# Designing a nanobody against LIV-I protein F

The target is bacterial LIV-I protein F: MLEVGNLNVRFGATDILRGVQFSVPKGAIVGLIGRNGAGKTTTLRAIMGLVKANGGTLTFDGVNLAKAPSHERTSLGIGYAPEDRRLIPDMTVEENLCVPAWALKARDVQARLDKVYRIIPEAREWAPRRALQLSGGQQKLVAVGRALMTSSRLLMLDEPFEGVAPALSKRIAEVIGQMRGEGLAVILSGADLQHAGAVLDDVYRIDRGQMVA

Our starting nanobody, numbered sequentially along the chain, is: EVQLVESGGGVVQPGRSLRLSCAASGFPISQYAMHWVRQAPGKGLEWIGNIFRGGDTYYNPSLKSLVTISRDDSTNTLYLQMNSLRAEDTAIYYCARRKRNGFPNPSGRPSYYWGKGTLVTVSS

Predicted starting complex, target first:
Amino acid sequence: MLEVGNLNVRFGATDILRGVQFSVPKGAIVGLIGRNGAGKTTTLRAIMGLVKANGGTLTFDGVNLAKAPSHERTSLGIGYAPEDRRLIPDMTVEENLCVPAWALKARDVQARLDKVYRIIPEAREWAPRRALQLSGGQQKLVAVGRALMTSSRLLMLDEPFEGVAPALSKRIAEVIGQMRGEGLAVILSGADLQHAGAVLDDVYRIDRGQMVA
Amino acid sequence: EVQLVESGGGVVQPGRSLRLSCAASGFPISQYAMHWVRQAPGKGLEWIGNIFRGGDTYYNPSLKSLVTISRDDSTNTLYLQMNSLRAEDTAIYYCARRKRNGFPNPSGRPSYYWGKGTLVTVSS
């Protein structure tokens, strides 16, 4: 599904990624772990085309992601929930979920939404509420659902458990585990993925822009 | 063929420690995620924890302070160290390896190779 080969990223004179290497098989839930500043977010952004790779390969089912425009990632079925994934506060939960599908001009918005509500029934319960009425953790769960609206093949979650109470972290991990049943591959990044230990299929450690054995 | 054989079970007193072993054959243990799971009498399966290819370990939060998972790649053996054993730790203990094919199961449940289990009885 996804192959990241000897990925290099440099900002000015500073090497941020220095030979990052990993793969995500179809339907796999893979962890990318490391401390803050290790290169986790830069790696996800390079896959999304939000950061230019200075070397290496990024292949998604035979497609060279380095040559694809970043806006085409959602057309390839790649969804992304960045760490600072804020909802639009004055919009309802349902409206927040639908925005990415509306931006794509998708013809199947209701089908996508029904899938999200099946995986995250809490979001159905909260659907008429404005996002500003949700706790920070509830907003994170909705943000996962929003990324799912454009993820038909791969979902990437940056720091999904950061700042989340243990009970809701367990719920987010359960939601992630259910995505395997939907045939979705998932990348989770974080300094600590202990809440997801049972659902992870493989784990890669990154430190100072390099893979750790 | 993939084989997993647990050993080290038996009767132990509460408060004591016990180390279980899982001898693996048919594959190099260093290349796969390995799990410990237990089943208490009349209960469902309870995940204890795992160890990934790079040596990272994850544990059931309710057991995290009581257990340690390790492996010895040279003997192809997985270990479970259990401390401060209690009566509720009485169970059959299994090691498991996830089947590696990456395709989603229609039911969404992962497939595993299982060992035969080893019985631990915590009793005074």

Every structure and effect on binding here comes from prediction, so take each as a presumably reasonable guess rather than a measurement.

## Step 1: A33I+G54L+Y58R

We begin with A33I+G54L+Y58R, which is predicted to destabilize the complex severely. The binder's Y58, in CDR2, lies against target L193, Q194 and G197, while its A33 and G54 only graze the target. The variant has no reliable pose. Arginine may suit the patch poorly, or the other enlarged side chains may crowd the interface. The starting design remains the running best.

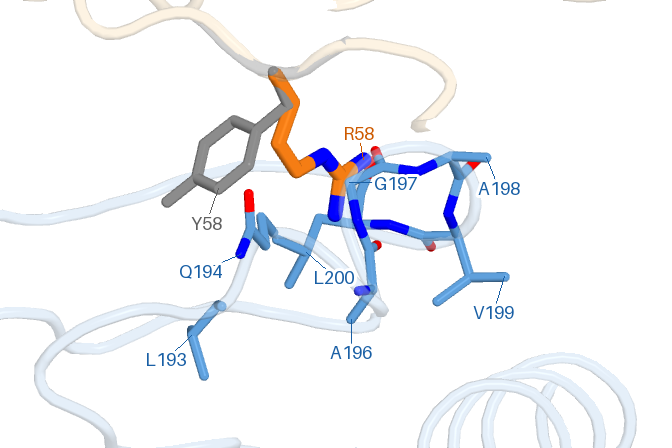
Y58R on the earlier pose near target L193, Q194 and G197, with the old side chain gray, the new one orange and target residues blue. Here and below, any dashes link polar atoms that lie close in one sampled model; the discussion ignores those that don't recur across predictions.

## Step 2: G54N+F103Y+P110L

G54N+F103Y+P110L is predicted to stabilize the complex and becomes the running best. In CDR2, N54 now brushes target V203 and R205. In CDR3, position 103 leaves target K26, and position 110 loses a faint touch on target R180. The pose shifts, so binder Y58 gains target L200 while framework K64 loses its hydrogen bond to target Q194. Better seating may explain the gain, but we cannot credit any single mutation.

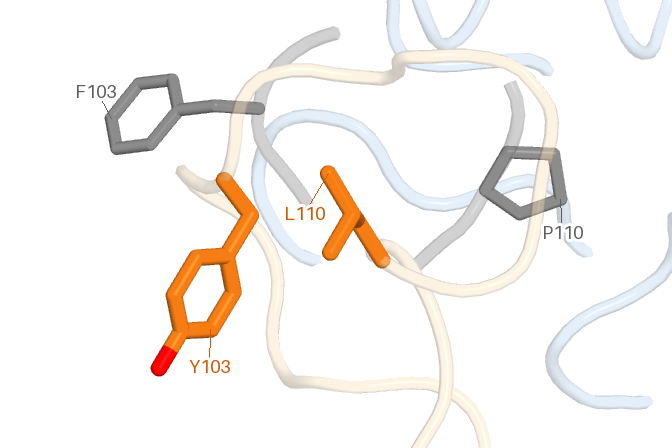
F103Y and P110L, with the old binder laid onto the new pose and no target residue close enough to draw.

## Step 3: N50E+R53N+D56Y

For N50E+R53N+D56Y, the prediction is strong destabilization. Look at what these CDR2 residues supply: N50 hydrogen-bonds to the backbone of target G197, R53 pairs with target D202 and hydrogen-bonds to Y204, and D56 pairs with target R205. The variant cannot be placed with confidence, plausibly because two complementary charges disappear together.

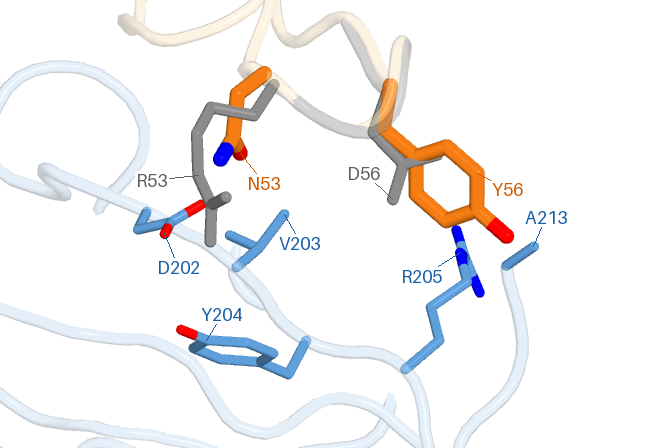
R53N and D56Y on the earlier pose, beside target D202, Y204 and R205.

## Step 4: Y58F+R98N+N101I

Y58F+R98N+N101I leaves predicted stability about the same, so we keep the running best. F58 retains the tyrosine's contacts and adds target V203. In CDR3, N98 gives up the salt bridge to target D201 but also removes a positive charge near target R180, and I101 only skims target A28. Binder R53 loses its hydrogen bond too. Gains and losses may cancel.

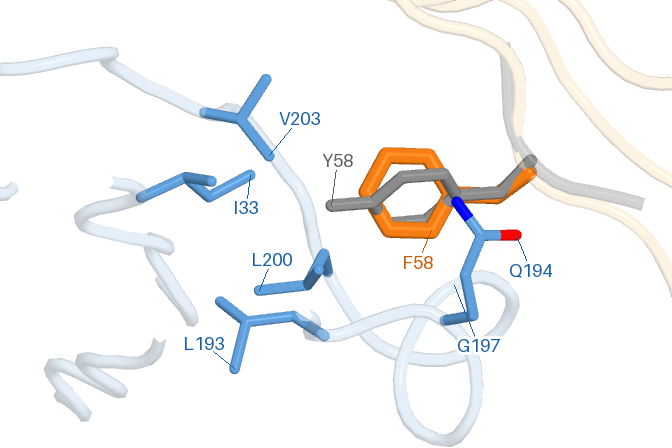
Y58F among target L193, Q194, G197, L200 and V203.

## Step 5: Y58N+Y59N+N101D

Next, Y58N+Y59N+N101D is predicted to destabilize the complex greatly. Beforehand, binder Y59 just reaches target Q194 and binder N101 rests on target A28, whereas Y58 spreads across the target's L193 and L200 patch. A small polar asparagine probably cannot replace that ring, though we have no dependable pose to check.

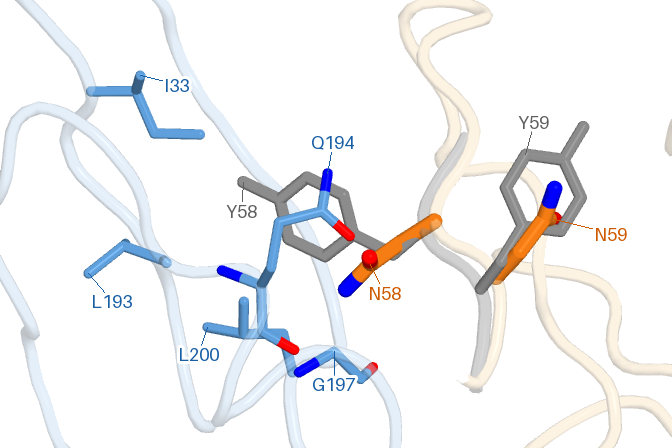
Y58N and Y59N on the earlier pose, near target L193, Q194 and L200.

## Step 6: D56S+Y58R

D56S+Y58R sharply destabilizes the modelled complex and yields no trustworthy pose. Serine lacks the charge that pairs D56 with target R205, and arginine brings a charge to where Y58 meets the target's leucines. Either could account for the loss.

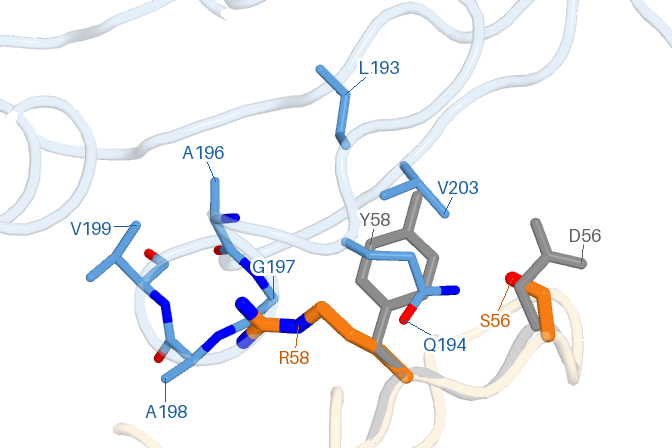
Y58R and D56S on the earlier pose, near target L193, G197 and V203.

## Step 7: Y58F+N101D

Y58F+N101D is predicted to stabilize the complex, and we carry both mutations forward. Without its hydroxyl, the ring at 58 keeps its contacts and reaches target I33, while D101 lets go of target A28. A fully nonpolar ring plausibly suits this hydrophobic patch. Neither mutation appears alone, however, so the credit stays shared.

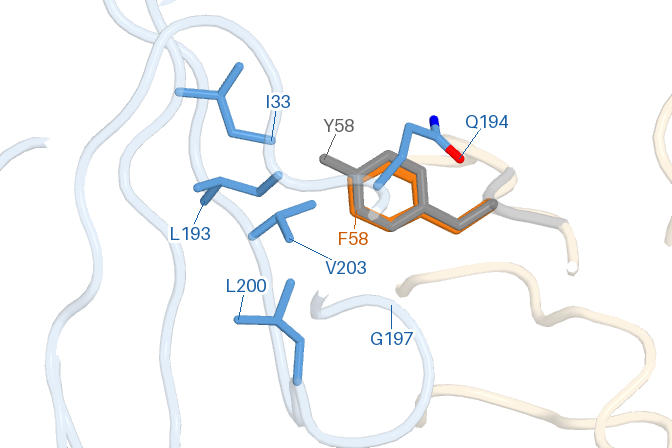
Y58F among target I33, L193, Q194, G197 and L200.

## Step 8: R53G+S107R

With R53G+S107R, we see a large predicted destabilization and no convincing pose. Glycine removes the side chain that engages target D202 and Y204, and may loosen CDR2. Binder S107 has no lasting contact to lose, but an added positive charge in CDR3 could hurt as well.

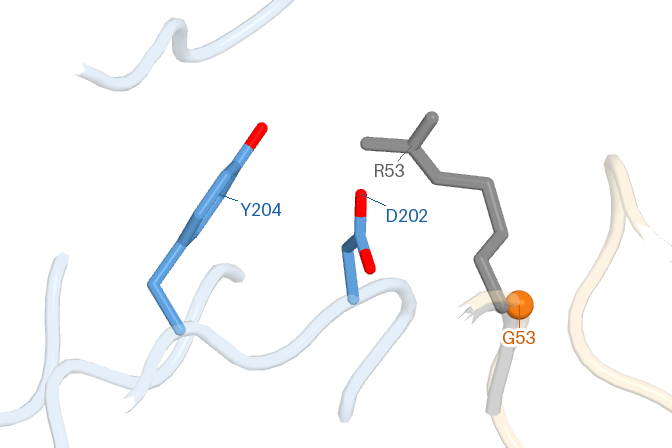
R53G on the earlier pose, beside target D202 and Y204.

## Step 9: Q31D+P104G+N105E

Q31D+P104G+N105E has essentially no effect on predicted stability and is set aside. Position 31, in CDR1, makes no persistent contact before or after, and G104 and E105 merely graze target G181. Neither new acid finds a positive partner, which may explain the indifference.

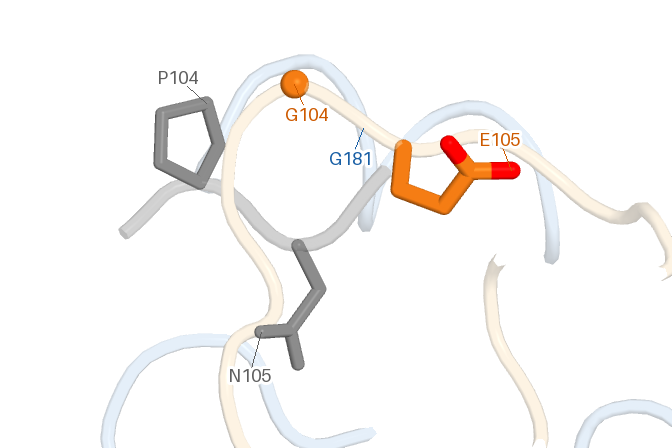
P104G and N105E near target G181, with the old binder laid onto the new pose.

## Step 10: T57E+F58L+Y59W

T57E+F58L+Y59W is predicted to destabilize the complex. Leucine at 58 is still hydrophobic, but it loses target I33 and L200, suggesting that the ring's size and shape matter. E57 drops a light contact with target Q194. W59 keeps its hydrogen bond to that residue, a bond made through the binder's backbone.

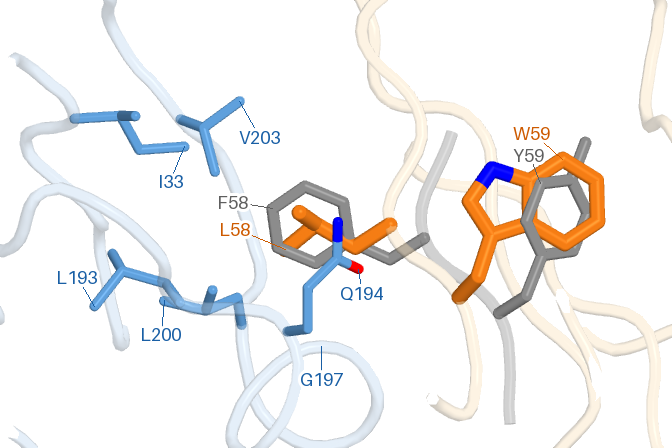
F58L and Y59W beside target I33, Q194 and L200.

## Step 11: R100Y+N105I

Predicted stability holds roughly level with R100Y+N105I, and the running best stands. Y100 settles against target P25 and A28, where arginine has no consistent contact, and I105 stays peripheral. Meanwhile, binder Y59 loses its backbone hydrogen bond. Extra packing, then, does not always bring a net gain.

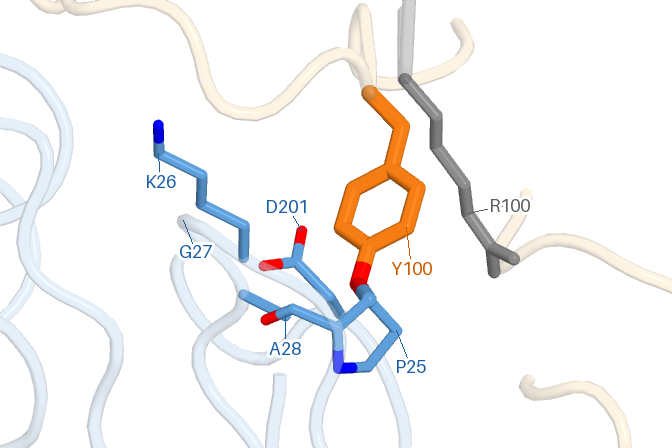
R100Y near target P25, K26, G27 and A28.

## Step 12: P104G+N105E+S107D

P104G+N105E+S107D stabilizes the predicted complex, giving us a new running best. Position 107, previously unengaged, now forms a salt bridge with target R180. G104 and E105 lightly touch target R180 and G181, and binder Y59 loses its backbone hydrogen bond. Those two mutations are neutral alongside Q31D in step 9, so the new salt bridge is the likely explanation, although it may depend on its altered neighbours.

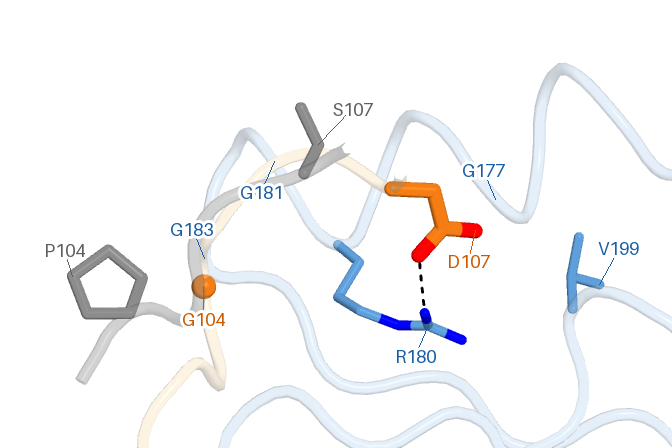
S107D and P104G near target G177, R180 and G181.

## Step 13: F58Y+Y103F+E105D

F58Y+Y103F+E105D is predicted to destabilize the complex heavily. With its hydroxyl back, the ring at 58 loses target I33 and L200. F103 keeps target K26 and G27 but trades A28 for G183, and D105 slips away from target R180. Elsewhere, binder D107 loses its salt bridge and binder D56 its packing against target R205, so the damage probably involves both loops.

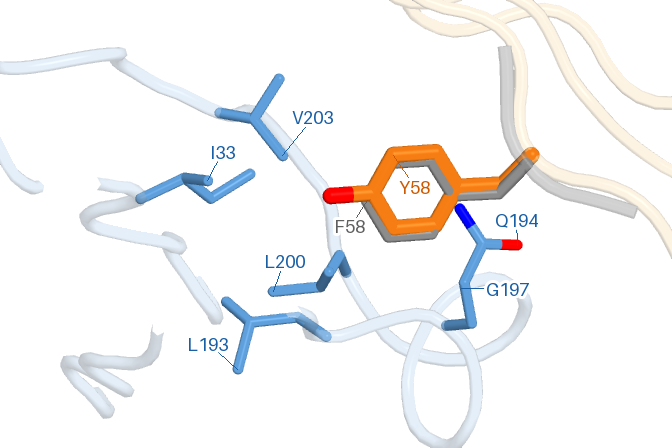
F58Y among target I33, L193, Q194 and L200.

## Step 14: P28T+N54G+E105D

A large predicted destabilization follows P28T+N54G+E105D. Binder position 28 stays out of contact, G54 loses the light touch on target V203 and R205, and D105 only brushes target R180. Again, D56 stops packing against target R205 and D107 loses its salt bridge. Peripheral residues may be helping to position their neighbours.

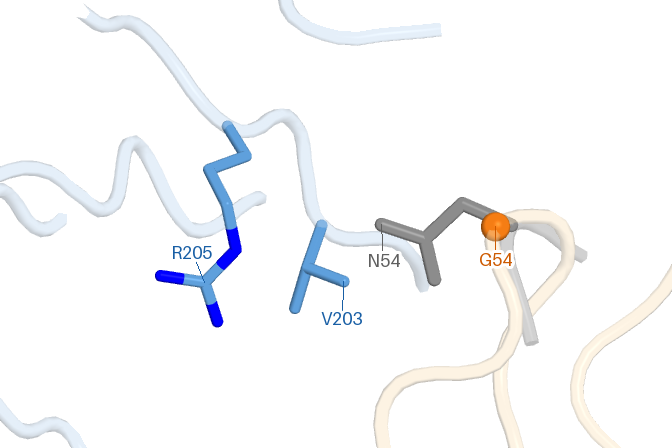
N54G beside target V203 and R205.

## Step 15: R53P+G104L+Y112A

R53P+G104L+Y112A strongly destabilizes the computed complex. Proline still touches target D202 but cannot supply arginine's salt bridge or its hydrogen bond to target Y204. In CDR3, L104 grazes only target G181, and A112 leaves target A198. The pose shifts and binder D107 loses its salt bridge. New contacts elsewhere, including binder L110 against target R180, apparently cannot compensate.

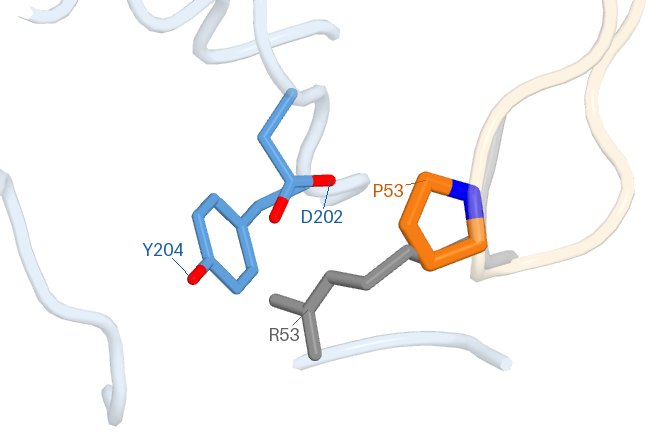
R53P beside target D202 and Y204.

## Step 16: P28T+N54G

P28T+N54G is predicted to destabilize the complex, though less than step 14 does. Neither new residue holds a target contact, and D56 loses its packing on target V203 and R205, suggesting that N54 supports it. This time D107 keeps its salt bridge. The two variants differ only by E105D, so the longer glutamate seems to help preserve that pairing.

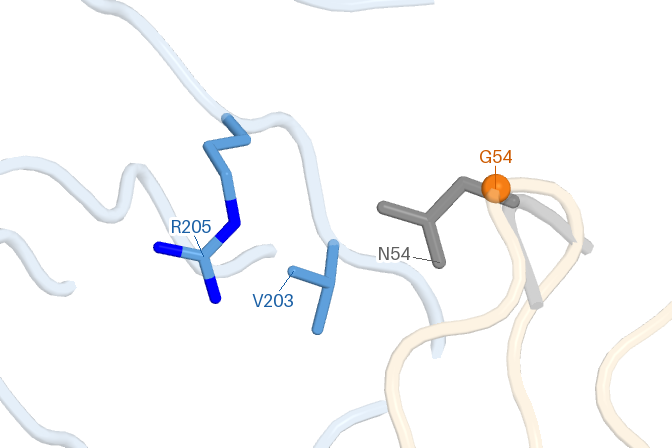
N54G near target V203 and R205.

## Step 17: F52W+N54L+F58Y

For F52W+N54L+F58Y, the predicted destabilization is severe. In the running best, F52 fits against target L200 through V203, and F58 shares L200 with it. Enlarging both rings may overcrowd this area, while leucine removes the polar group at 54. Without a reliable pose, that remains conjecture.

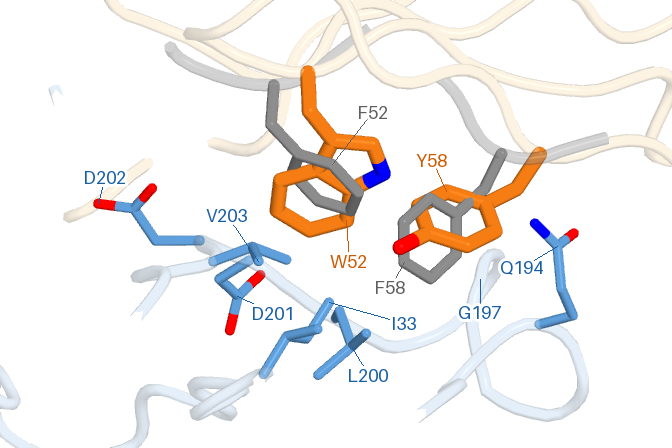
F52W and F58Y on the earlier pose, near target I33, L200, D201 and V203.

## Step 18: F52I+F58Y+G104S

F52I+F58Y+G104S is predicted to destabilize the complex greatly. I52 loses target L200, Y58 loses target I33 and L193, and S104 skims only target G181. In the shifted pose, binder R53 and N54 gain hydrogen bonds involving backbone atoms, but R53 loses its bond to target Y204 and binder D56 loses packing. The new polar contacts seem a poor exchange for the aromatic fit.

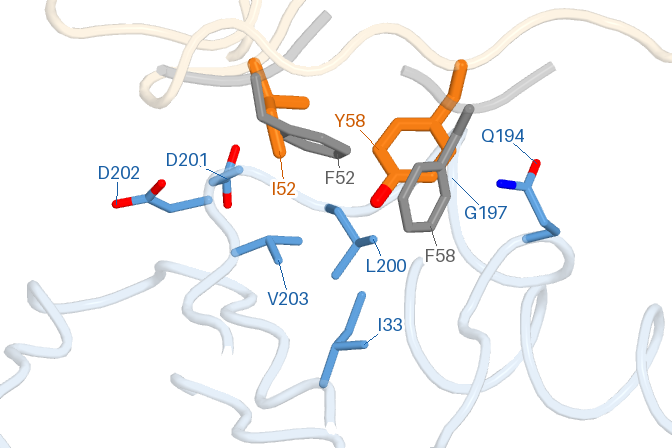
F58Y and F52I near target I33, G197, L200 and V203.

## What this target wants from a binder

The overall best comes from step 12 and carries G54N+Y58F+N101D+F103Y+P104G+N105E+S107D+P110L. Its interface is modelled with confidence, and its complex is predicted to be far more stable than the starting one.

Its sequence is: EVQLVESGGGVVQPGRSLRLSCAASGFPISQYAMHWVRQAPGKGLEWIGNIFRNGDTFYNPSLKSLVTISRDDSTNTLYLQMNSLRAEDTAIYYCARRKRDGYGEPDGRLSYYWGKGTLVTVSS

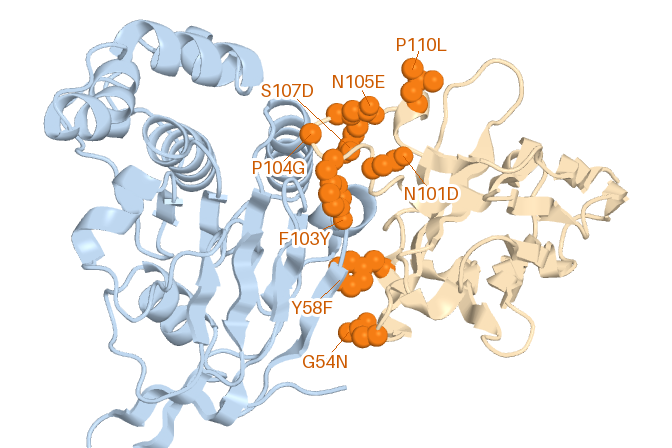
The final complex, with the target pale blue, the binder pale orange and side chains that differ from the start as orange spheres.

The predictions favor an aromatic core in CDR2, with F52 against target L200 through V203 and F58 on the patch around target I33, L193 and L200. Beside them, framework W47 covers target G197 and A198, and binder N50 hydrogen-bonds to the G197 backbone.

Around that core, they favor complementary charges: binder R53 with target D202, binder D56 with target R205, binder R98 with target D201, and binder D107 with target R180. The R98 pairing looks the most dispensable. Binder N54 and E105 appear to support the nearby acids, while Y103 rests on the target's K26 to A28 loop.

The predictions disfavor variants that put a charged or smaller residue at 58, restore its hydroxyl, resize F52, remove the charge at 53 or 56, or shorten E105. Most of these mutations come in combination, so the advice is firmest as a pattern: keep the two phenyl rings seated and preserve the charge pairs around them.